# Mutating a minibinder against a DUF982 protein

The target is a DUF982 domain-containing protein from Gammaproteobacteria, possibly just one domain of it.

Target sequence: MHLKLMEMLSFTHVTIKSPRTGRVIVVRNVRDALTMLTQYWSRRRGEKHRIACDACRNALDEKLSAEDARAAFVAASLEAGI

Starting minibinder sequence: SQEEYEAEARATVEFLKEVAESGNIPPKWLLDEVREALESEDEEEKERIKKKIEKKLKKRGVSDDKIMDALFAIILAQNSKQLKKALLKAIAEQ

Backbone model:
């Protein structure tokens, strides 16, 4: 019962501040990170973007920890300048 | 907490108004479109509304970064019941 599957794979919150808009975005879990990476991502899609997508999918498949997926997401954000 | 979601929602409304203003678009137009996207349960309608928003913002010269951040704000709220509820409430208070 339980849980963790939906809201899921919570990780230490990541606060992203868009350097061009100033908008503060709080990402709280692997699902939201993967949504951002796959549905709404800046044009800077390099190697870190691909690694982050794989890491988030692997975490959802229980092959990687949520915190490791978070680290990959942060690297992708830096690559994209967000 | 509920208070954190409501604060995030209010900040999102202020950002969306700034986005509309940067393209000389009445903020009410953008907030109404966002409300419609959040109230919809039809994936095709959600996508159509997001494309409608994107097209109007681009036509009016809104920066790509503002457009992306606005559309992602909608997506986060579509994917979270707590944020959706808070954002709909904040829009209604306008």
């Amino acid at each position: 019962m339980h849980l963790k599957l939906m809201e899921m794979l919570s990780f230490t919150h990541v606060t992203i501040k868009s350097p061009r808009t100033g908008r503060v975005i709080v990402v709280r879990n692997v699902r939201d990170a993967l949504t951002m990476l796959t549905q709404y991502w800046s044009r800077r899609r390099g190697e870190k973007h691909r690694i982050a997508c794989d890491a988030c999918r692997n975490a959802l498949d229980e092959k990687l920890s949520a915190e490791d997926a978070r680290a990959a997401f942060v690297a992708a954000s830096l690559e994209a300048g967000i | 907490s509920q208070e954190e979601y409501e604060a995030e929602a209010r900040a999102t409304v202020e950002f969306l108004k700034e986005v509309a203003e940067s393209g000389n678009i009445p903020p009410k137009w953008l907030l109404d479109e966002v409300r419609e996207a959040l109230e919809s349960e039809d994936e095709e309608e959600k996508e159509r509304i997001k494309k409608k928003i994107e097209k109007k913002l681009k036509k009016r010269g809104v920066s790509d970064d503002k457009i992306m951040d606005a559309l992602f704000a909608i997506i986060l709220a579509q994917n979270s019941k707590q944020l959706k509820k808070a954002l709909l409430k904040a829009i209604a208070e306008q």

Every structure and every verdict on binding here comes from computation, with nothing measured.

## 1. What does T12V+D69S do to the starting binder?

Result: It performs about the same in silico, so the starting binder remains the working design. In binder helix 1, Thr12 hydrogen-bonds to the target's Arg23, which Val12 only grazes. In helix 4, Ser69 still packs against Arg23 but lacks Asp69's hydrogen bonds to target Ser18 and Thr21. Those bonds seem dispensable here, though new contacts elsewhere may compensate.

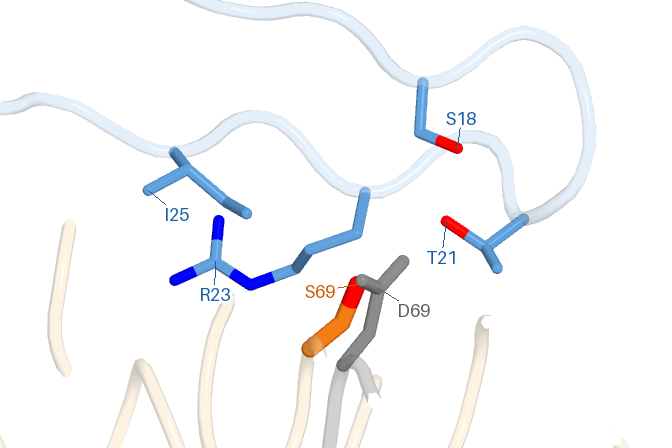
D69S near target Ser18, Thr21, Arg23 and Ile25, with the old side chain gray, the new one orange and target residues blue. In every panel, a dashed line is a polar contact in that particular model; a bond that most other predictions lack is treated as absent in the text.

## 2. How does the binder fare with A73E?

Result: It underperforms the working design in silico by a wide margin. Ala73, in helix 4, just brushes the target's Arg23, and with glutamate there the binder has no reliable placement. Although a salt bridge might seem possible, the carboxylate probably sits poorly beside the target's nonpolar Ile25.

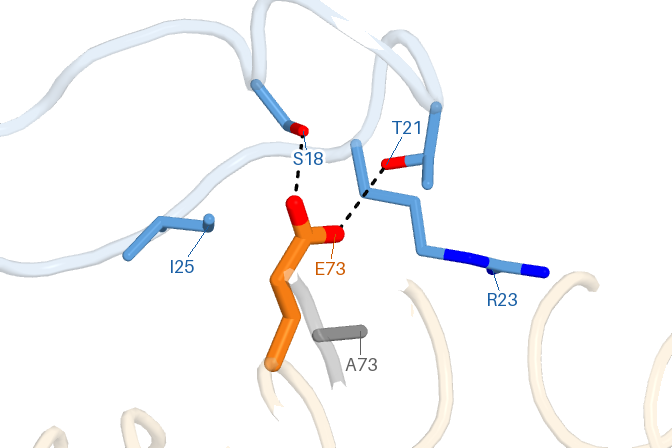
A73E with target Ser18, Thr21, Arg23 and Ile25.

## 3. What happens with D69V+F72Y?

Result: The pair badly underperforms in silico and is dropped. In helix 4, Asp69 hydrogen-bonds to target Ser18 and Thr21, while Phe72 packs against target Ile25, Met36 and Tyr40. The variant's pose is uncertain. Valine cannot make those bonds, and tyrosine brings a hydroxyl to a largely nonpolar patch, so either could be responsible.

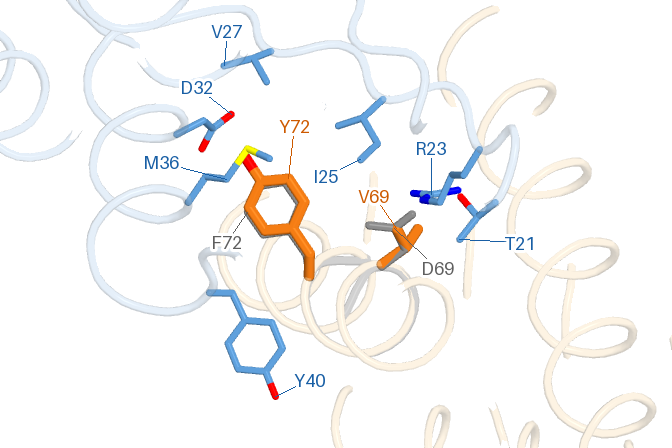
F72Y and D69V laid onto the earlier pose, near target Thr21, Ile25, Met36 and Tyr40.

## 4. What is the effect of A73F+Q78E?

Result: This design far outperforms the starting binder in silico and becomes the working design. Where Ala73 hardly reached the target, Phe73 packs against its Arg23 and Ile25. Binder Asp69 also gains a salt bridge to target Arg20, while Asp65 loses one. Position 78, also in helix 4, makes no steady contact either way. The ring's added nonpolar packing is the likelier cause, but neither mutation is tested alone.

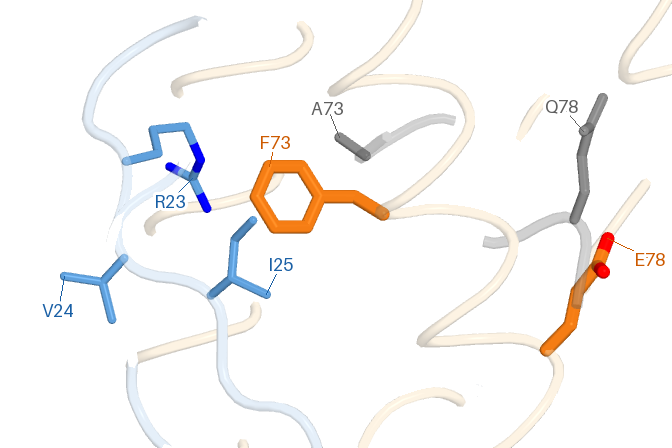
A73F and Q78E with target Arg23, Val24 and Ile25.

## 5. Where does S63D+D64I leave the binder?

Result: It outperforms the working design in silico and takes its place. Position 63 lies in a loop and 64 at the start of helix 4. Asp64's original salt bridge to target Arg43 is already absent, and neither position steadily touches the target before or after. Binder Phe15 loses its packing on target Thr21. The contacts do not explain the gain.

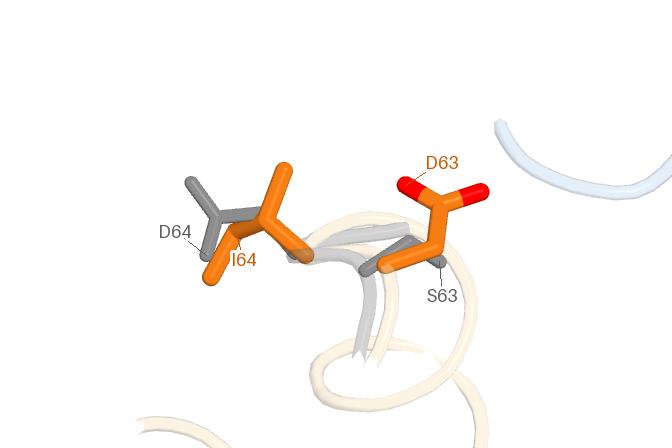
S63D and D64I, with no target residue close enough to draw.

## 6. What follows from P26S?

Result: The mutation underperforms in silico and is not kept. Neither proline nor serine at this binder loop position holds a contact with the target. Elsewhere contacts shuffle: binder Thr12 gains a hydrogen bond to target Arg23, while Met68 slips off target Arg20. Proline restricts the backbone, so its loss may loosen the fold.

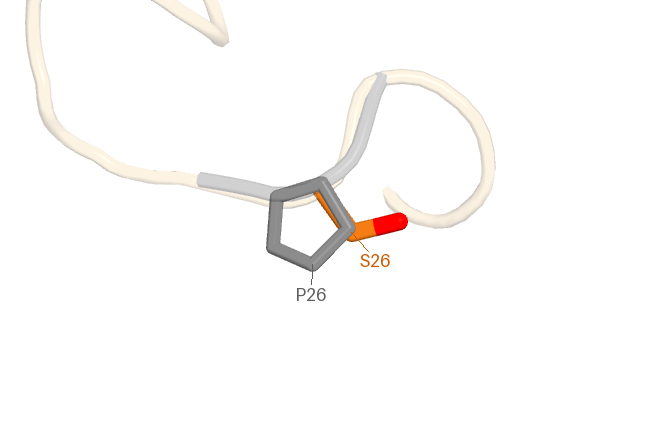
P26S, with the old binder laid onto the new pose and no target residue nearby.

## 7. How does K66E+F72G compare?

Result: It underperforms heavily in silico. Lys66, in helix 4, only skims the target's Thr21, but Phe72 lies against target Ile25, Thr35, Met36 and Tyr40. The variant cannot be placed with confidence. Glycine removes the whole ring and tends to destabilize helices, making it the stronger suspect, though the charge reversal at 66 may contribute.

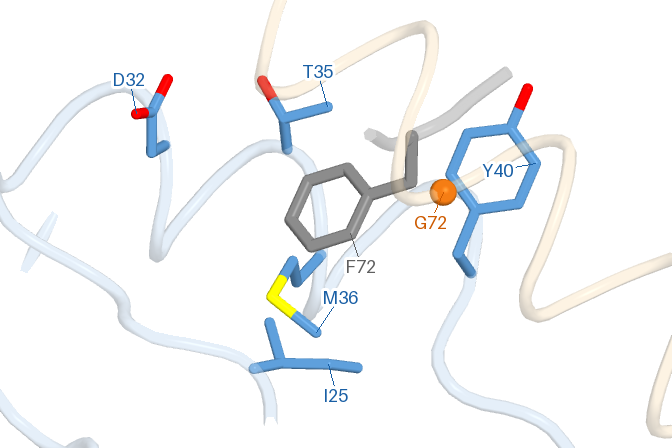
F72G with target Ile25, Asp32, Thr35, Met36 and Tyr40.

## 8. What comes of D65H+L76S?

Result: In silico, this design underperforms by a long way. In helix 4, Asp65 packs against the target's Arg20 and Leu76 against its Asp32; after mutation, no dependable pose emerges. Histidine gives up a negative charge beside an arginine, and serine covers much less surface than leucine. Their effects cannot be separated.

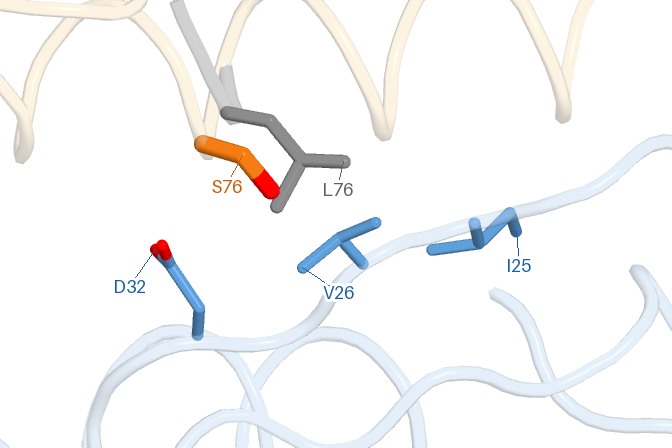
L76S laid onto the earlier pose, with target Ile25, Val26 and Asp32.

## 9. What does D69N+F73Y change?

Result: The variant sharply underperforms the working design in silico. Binder Asp69 hydrogen-bonds to target Ser18 and Thr21 and packs on Arg20, and Phe73 rests on target Ile25. Both substitutions look mild, yet the pose becomes doubtful. Asparagine removes the charge near Arg20, though neutral serine was tolerated in design 1. Tyrosine's hydroxyl may suit the surroundings of Ile25 poorly.

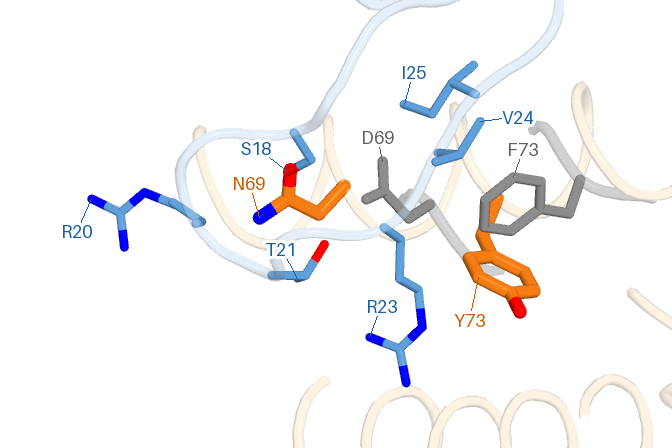
D69N and F73Y with target Ser18, Arg20, Thr21, Arg23 and Ile25.

## 10. How does the binder respond to E33Q?

Result: It underperforms in silico, leaving the working design unchanged. Position 33, in binder helix 2, has no lasting target contact as glutamate or glutamine. Binder Asp65 gains a salt bridge to target Arg20, while Met68 and Asp69 lose packing on target Arg20 and Thr21, respectively. These shifts give no clear reason for the decline.

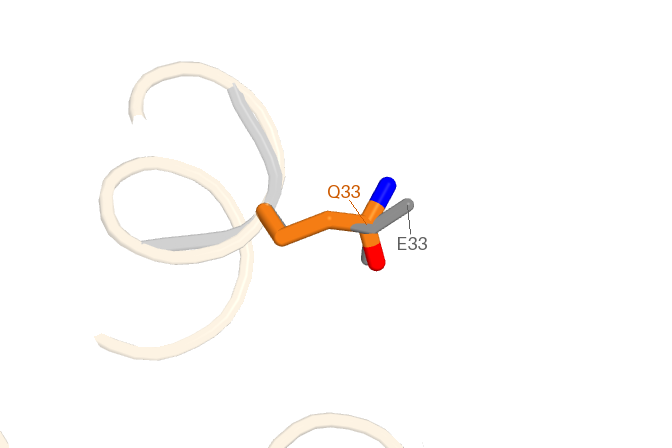
E33Q, with the old binder laid onto the new pose and no target residue nearby.

## 11. What difference does E8D make?

Result: The mutation outperforms the working design in silico and is carried forward. In helix 1, Glu8 forms a salt bridge with the target's Arg28 and packs on its Val26. Asp8 keeps the bridge and gives up the packing. The shorter side chain may hold the same charge in place with less flexibility to lose.

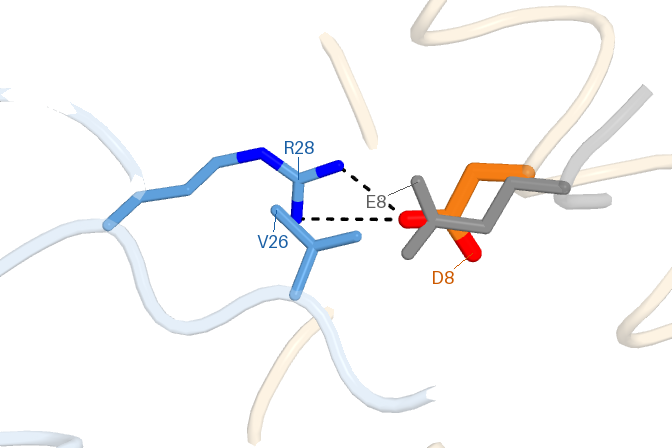
E8D with target Val26 and Arg28.

## 12. How does D65V+D69V turn out?

Result: It greatly underperforms in silico, with no trustworthy pose. Both aspartates in binder helix 4 lie against the target's Arg20, and Asp69 forms a salt bridge to it as well as hydrogen bonds to target Ser18 and Thr21. Valines can supply neither interaction, and their branched side chains are less comfortable in a helix than many other nonpolar ones.

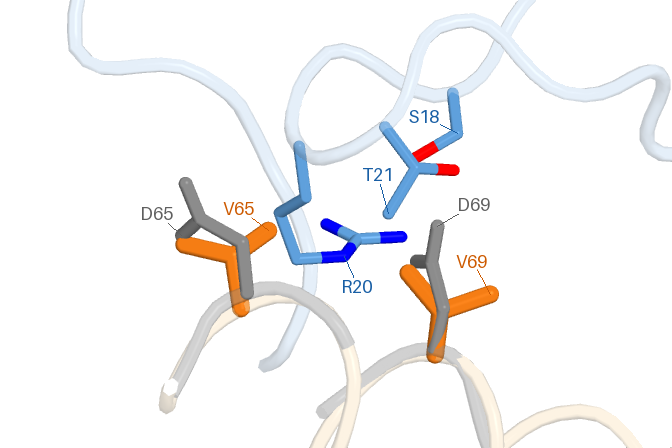
D69V and D65V laid onto the earlier pose, with target Ser18, Arg20 and Thr21.

## 13. What is the outcome of F72H?

Result: This single mutation underperforms severely in silico. Binder Phe72 spans target Ile25, Thr35, Met36 and Tyr40, and with histidine the binding mode is unresolved. The smaller, more polar ring probably covers this patch poorly. Together with the tyrosine and glycine variants, this suggests a need for a large, fully nonpolar side chain.

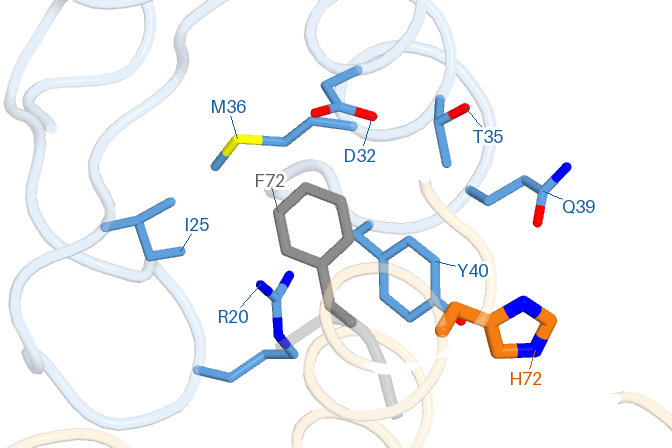
F72H laid onto the earlier pose, with target Ile25, Thr35, Met36 and Tyr40.

## 14. What happens with D8E+P27E?

Result: The pair underperforms in silico by a large margin. Binder Glu8 keeps the salt bridge to target Arg28 and adds a backbone hydrogen bond with target Arg23, but binder Glu18 loses its bridge to Arg23. Position 27, in helix 2, stays clear of the target. Reversing E8D alone should cost less than this, so losing Pro27 probably adds to the damage, perhaps through the fold.

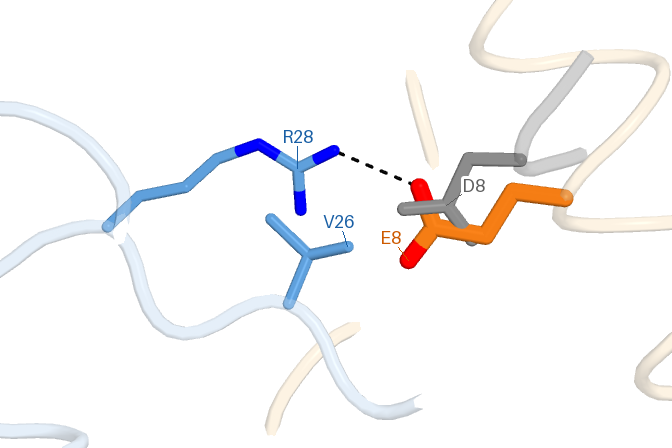
D8E with target Val26 and Arg28.

## 15. How does F15E+N79W perform?

Result: It strongly underperforms the working design in silico. Phe15, in helix 1, packs on the target's Arg23. Asn79, in helix 4, packs on target Met8 and hydrogen-bonds to target Asp32. The variant finds no convincing placement. Glutamate removes a flat packing surface, and tryptophan may be too bulky for asparagine's spot; either could account for this.

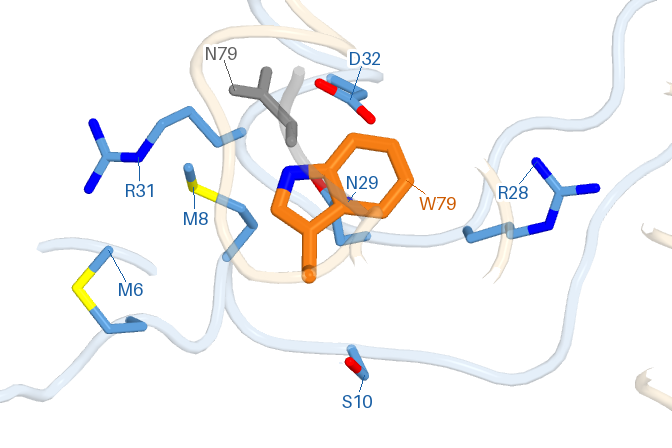
N79W laid onto the earlier pose, with target Met8, Arg28, Asn29 and Asp32.

## 16. What does K66E+M68R do?

Result: The design underperforms drastically in silico, and its pose is unreliable. In helix 4, Lys66 scarcely meets the target's Thr21, whereas Met68 packs against target Arg20 and Tyr40. Arginine at 68 would put a positive charge beside Arg20, a plausible source of repulsion, but K66E cannot be ruled out.

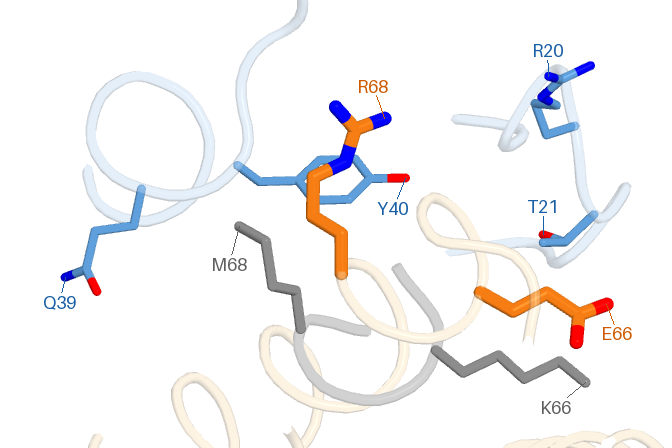
M68R and K66E with target Arg20, Thr21, Gln39 and Tyr40.

## 17. What is the effect of K66E+I75N?

Result: In silico, it underperforms by a wide gap. Binder Glu66 grazes target Thr21 just as lysine does. In the same helix, Asn75 trades Ile75's packing on target Tyr40 for a hydrogen bond. Salt bridges from binder Glu18 to target Arg23 and from Asp69 to target Arg20 disappear. The new bond may not repay the lost packing, although K66E, never tried alone, could share the blame.

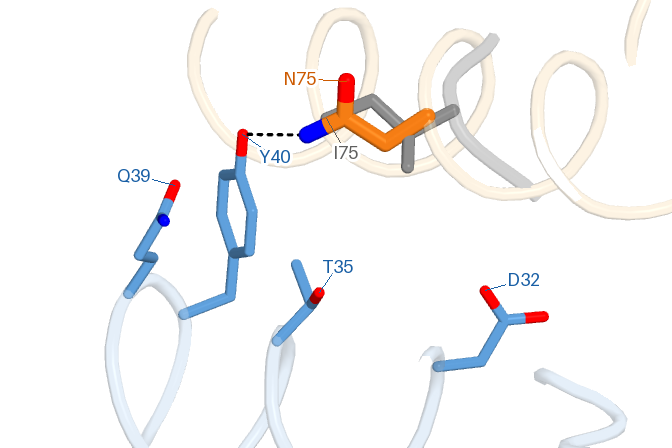
I75N with target Asp32, Thr35, Gln39 and Tyr40.

## 18. How does F15L+L71D fare?

Result: It underperforms the working design steeply in silico, with no well-defined pose. Binder Phe15 lies against the target's Arg23, and leucine offers no aromatic face to replace it. Leu71, in helix 4, has only a glancing contact with target Tyr40, but aspartate there could disturb the helix or the binder's own packing. Neither effect is isolated.

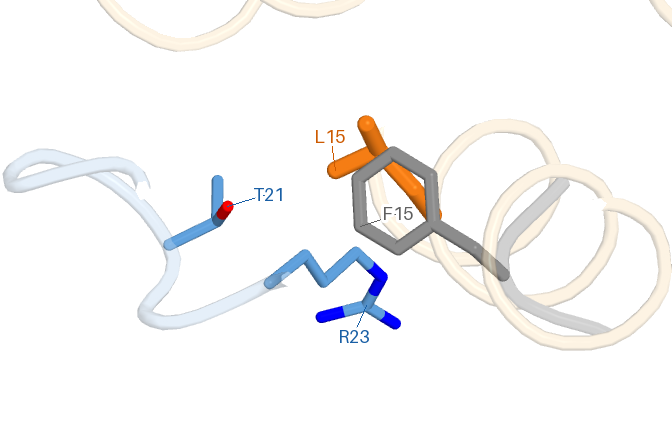
F15L with target Thr21 and Arg23.

## What does this target want from a binder?

The best overall is design 11, which carries E8D+S63D+D64I+A73F+Q78E. It far outperforms the starting binder in silico, and its interface is predicted with confidence.

Final sequence: SQEEYEADARATVEFLKEVAESGNIPPKWLLDEVREALESEDEEEKERIKKKIEKKLKKRGVDIDKIMDALFFIILAENSKQLKKALLKAIAEQ

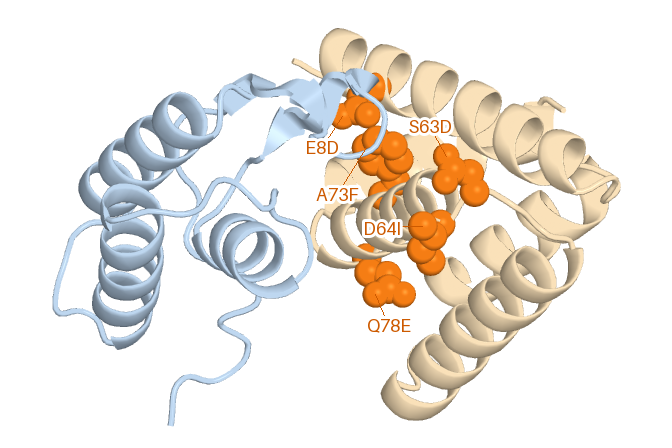
The final complex, with the target pale blue, the binder pale orange and side chains that differ from the start as orange spheres.

The predictions favor a nonpolar face on binder helix 4. Phe72 covers target Ile25, Thr35, Met36 and Tyr40, and Phe73 extends the packing on Ile25. Around them, Met68 and Ile75 lie against target Tyr40, and Leu76 against target Asp32.

They also favor acids and rings facing the target's arginines. Binder Asp69, flanked by Asp65, pairs with Arg20 and hydrogen-bonds to target Ser18 and Thr21. In helix 1, Asp8 and Tyr5 meet Arg28, with aspartate preferred to glutamate, while Glu18 and Phe15 meet Arg23. Further along helix 4, the compact, polar Asn79 bonds to target Asp32.

The clearest things to avoid are histidine at binder position 72 and glutamate at 73. Paired mutations also warn, less directly, against polar replacements at 68, 75 and 76, valine at 69 and losing the ring at 15. Away from the interface, the predictions favor keeping Pro26, Glu33 and probably Pro27.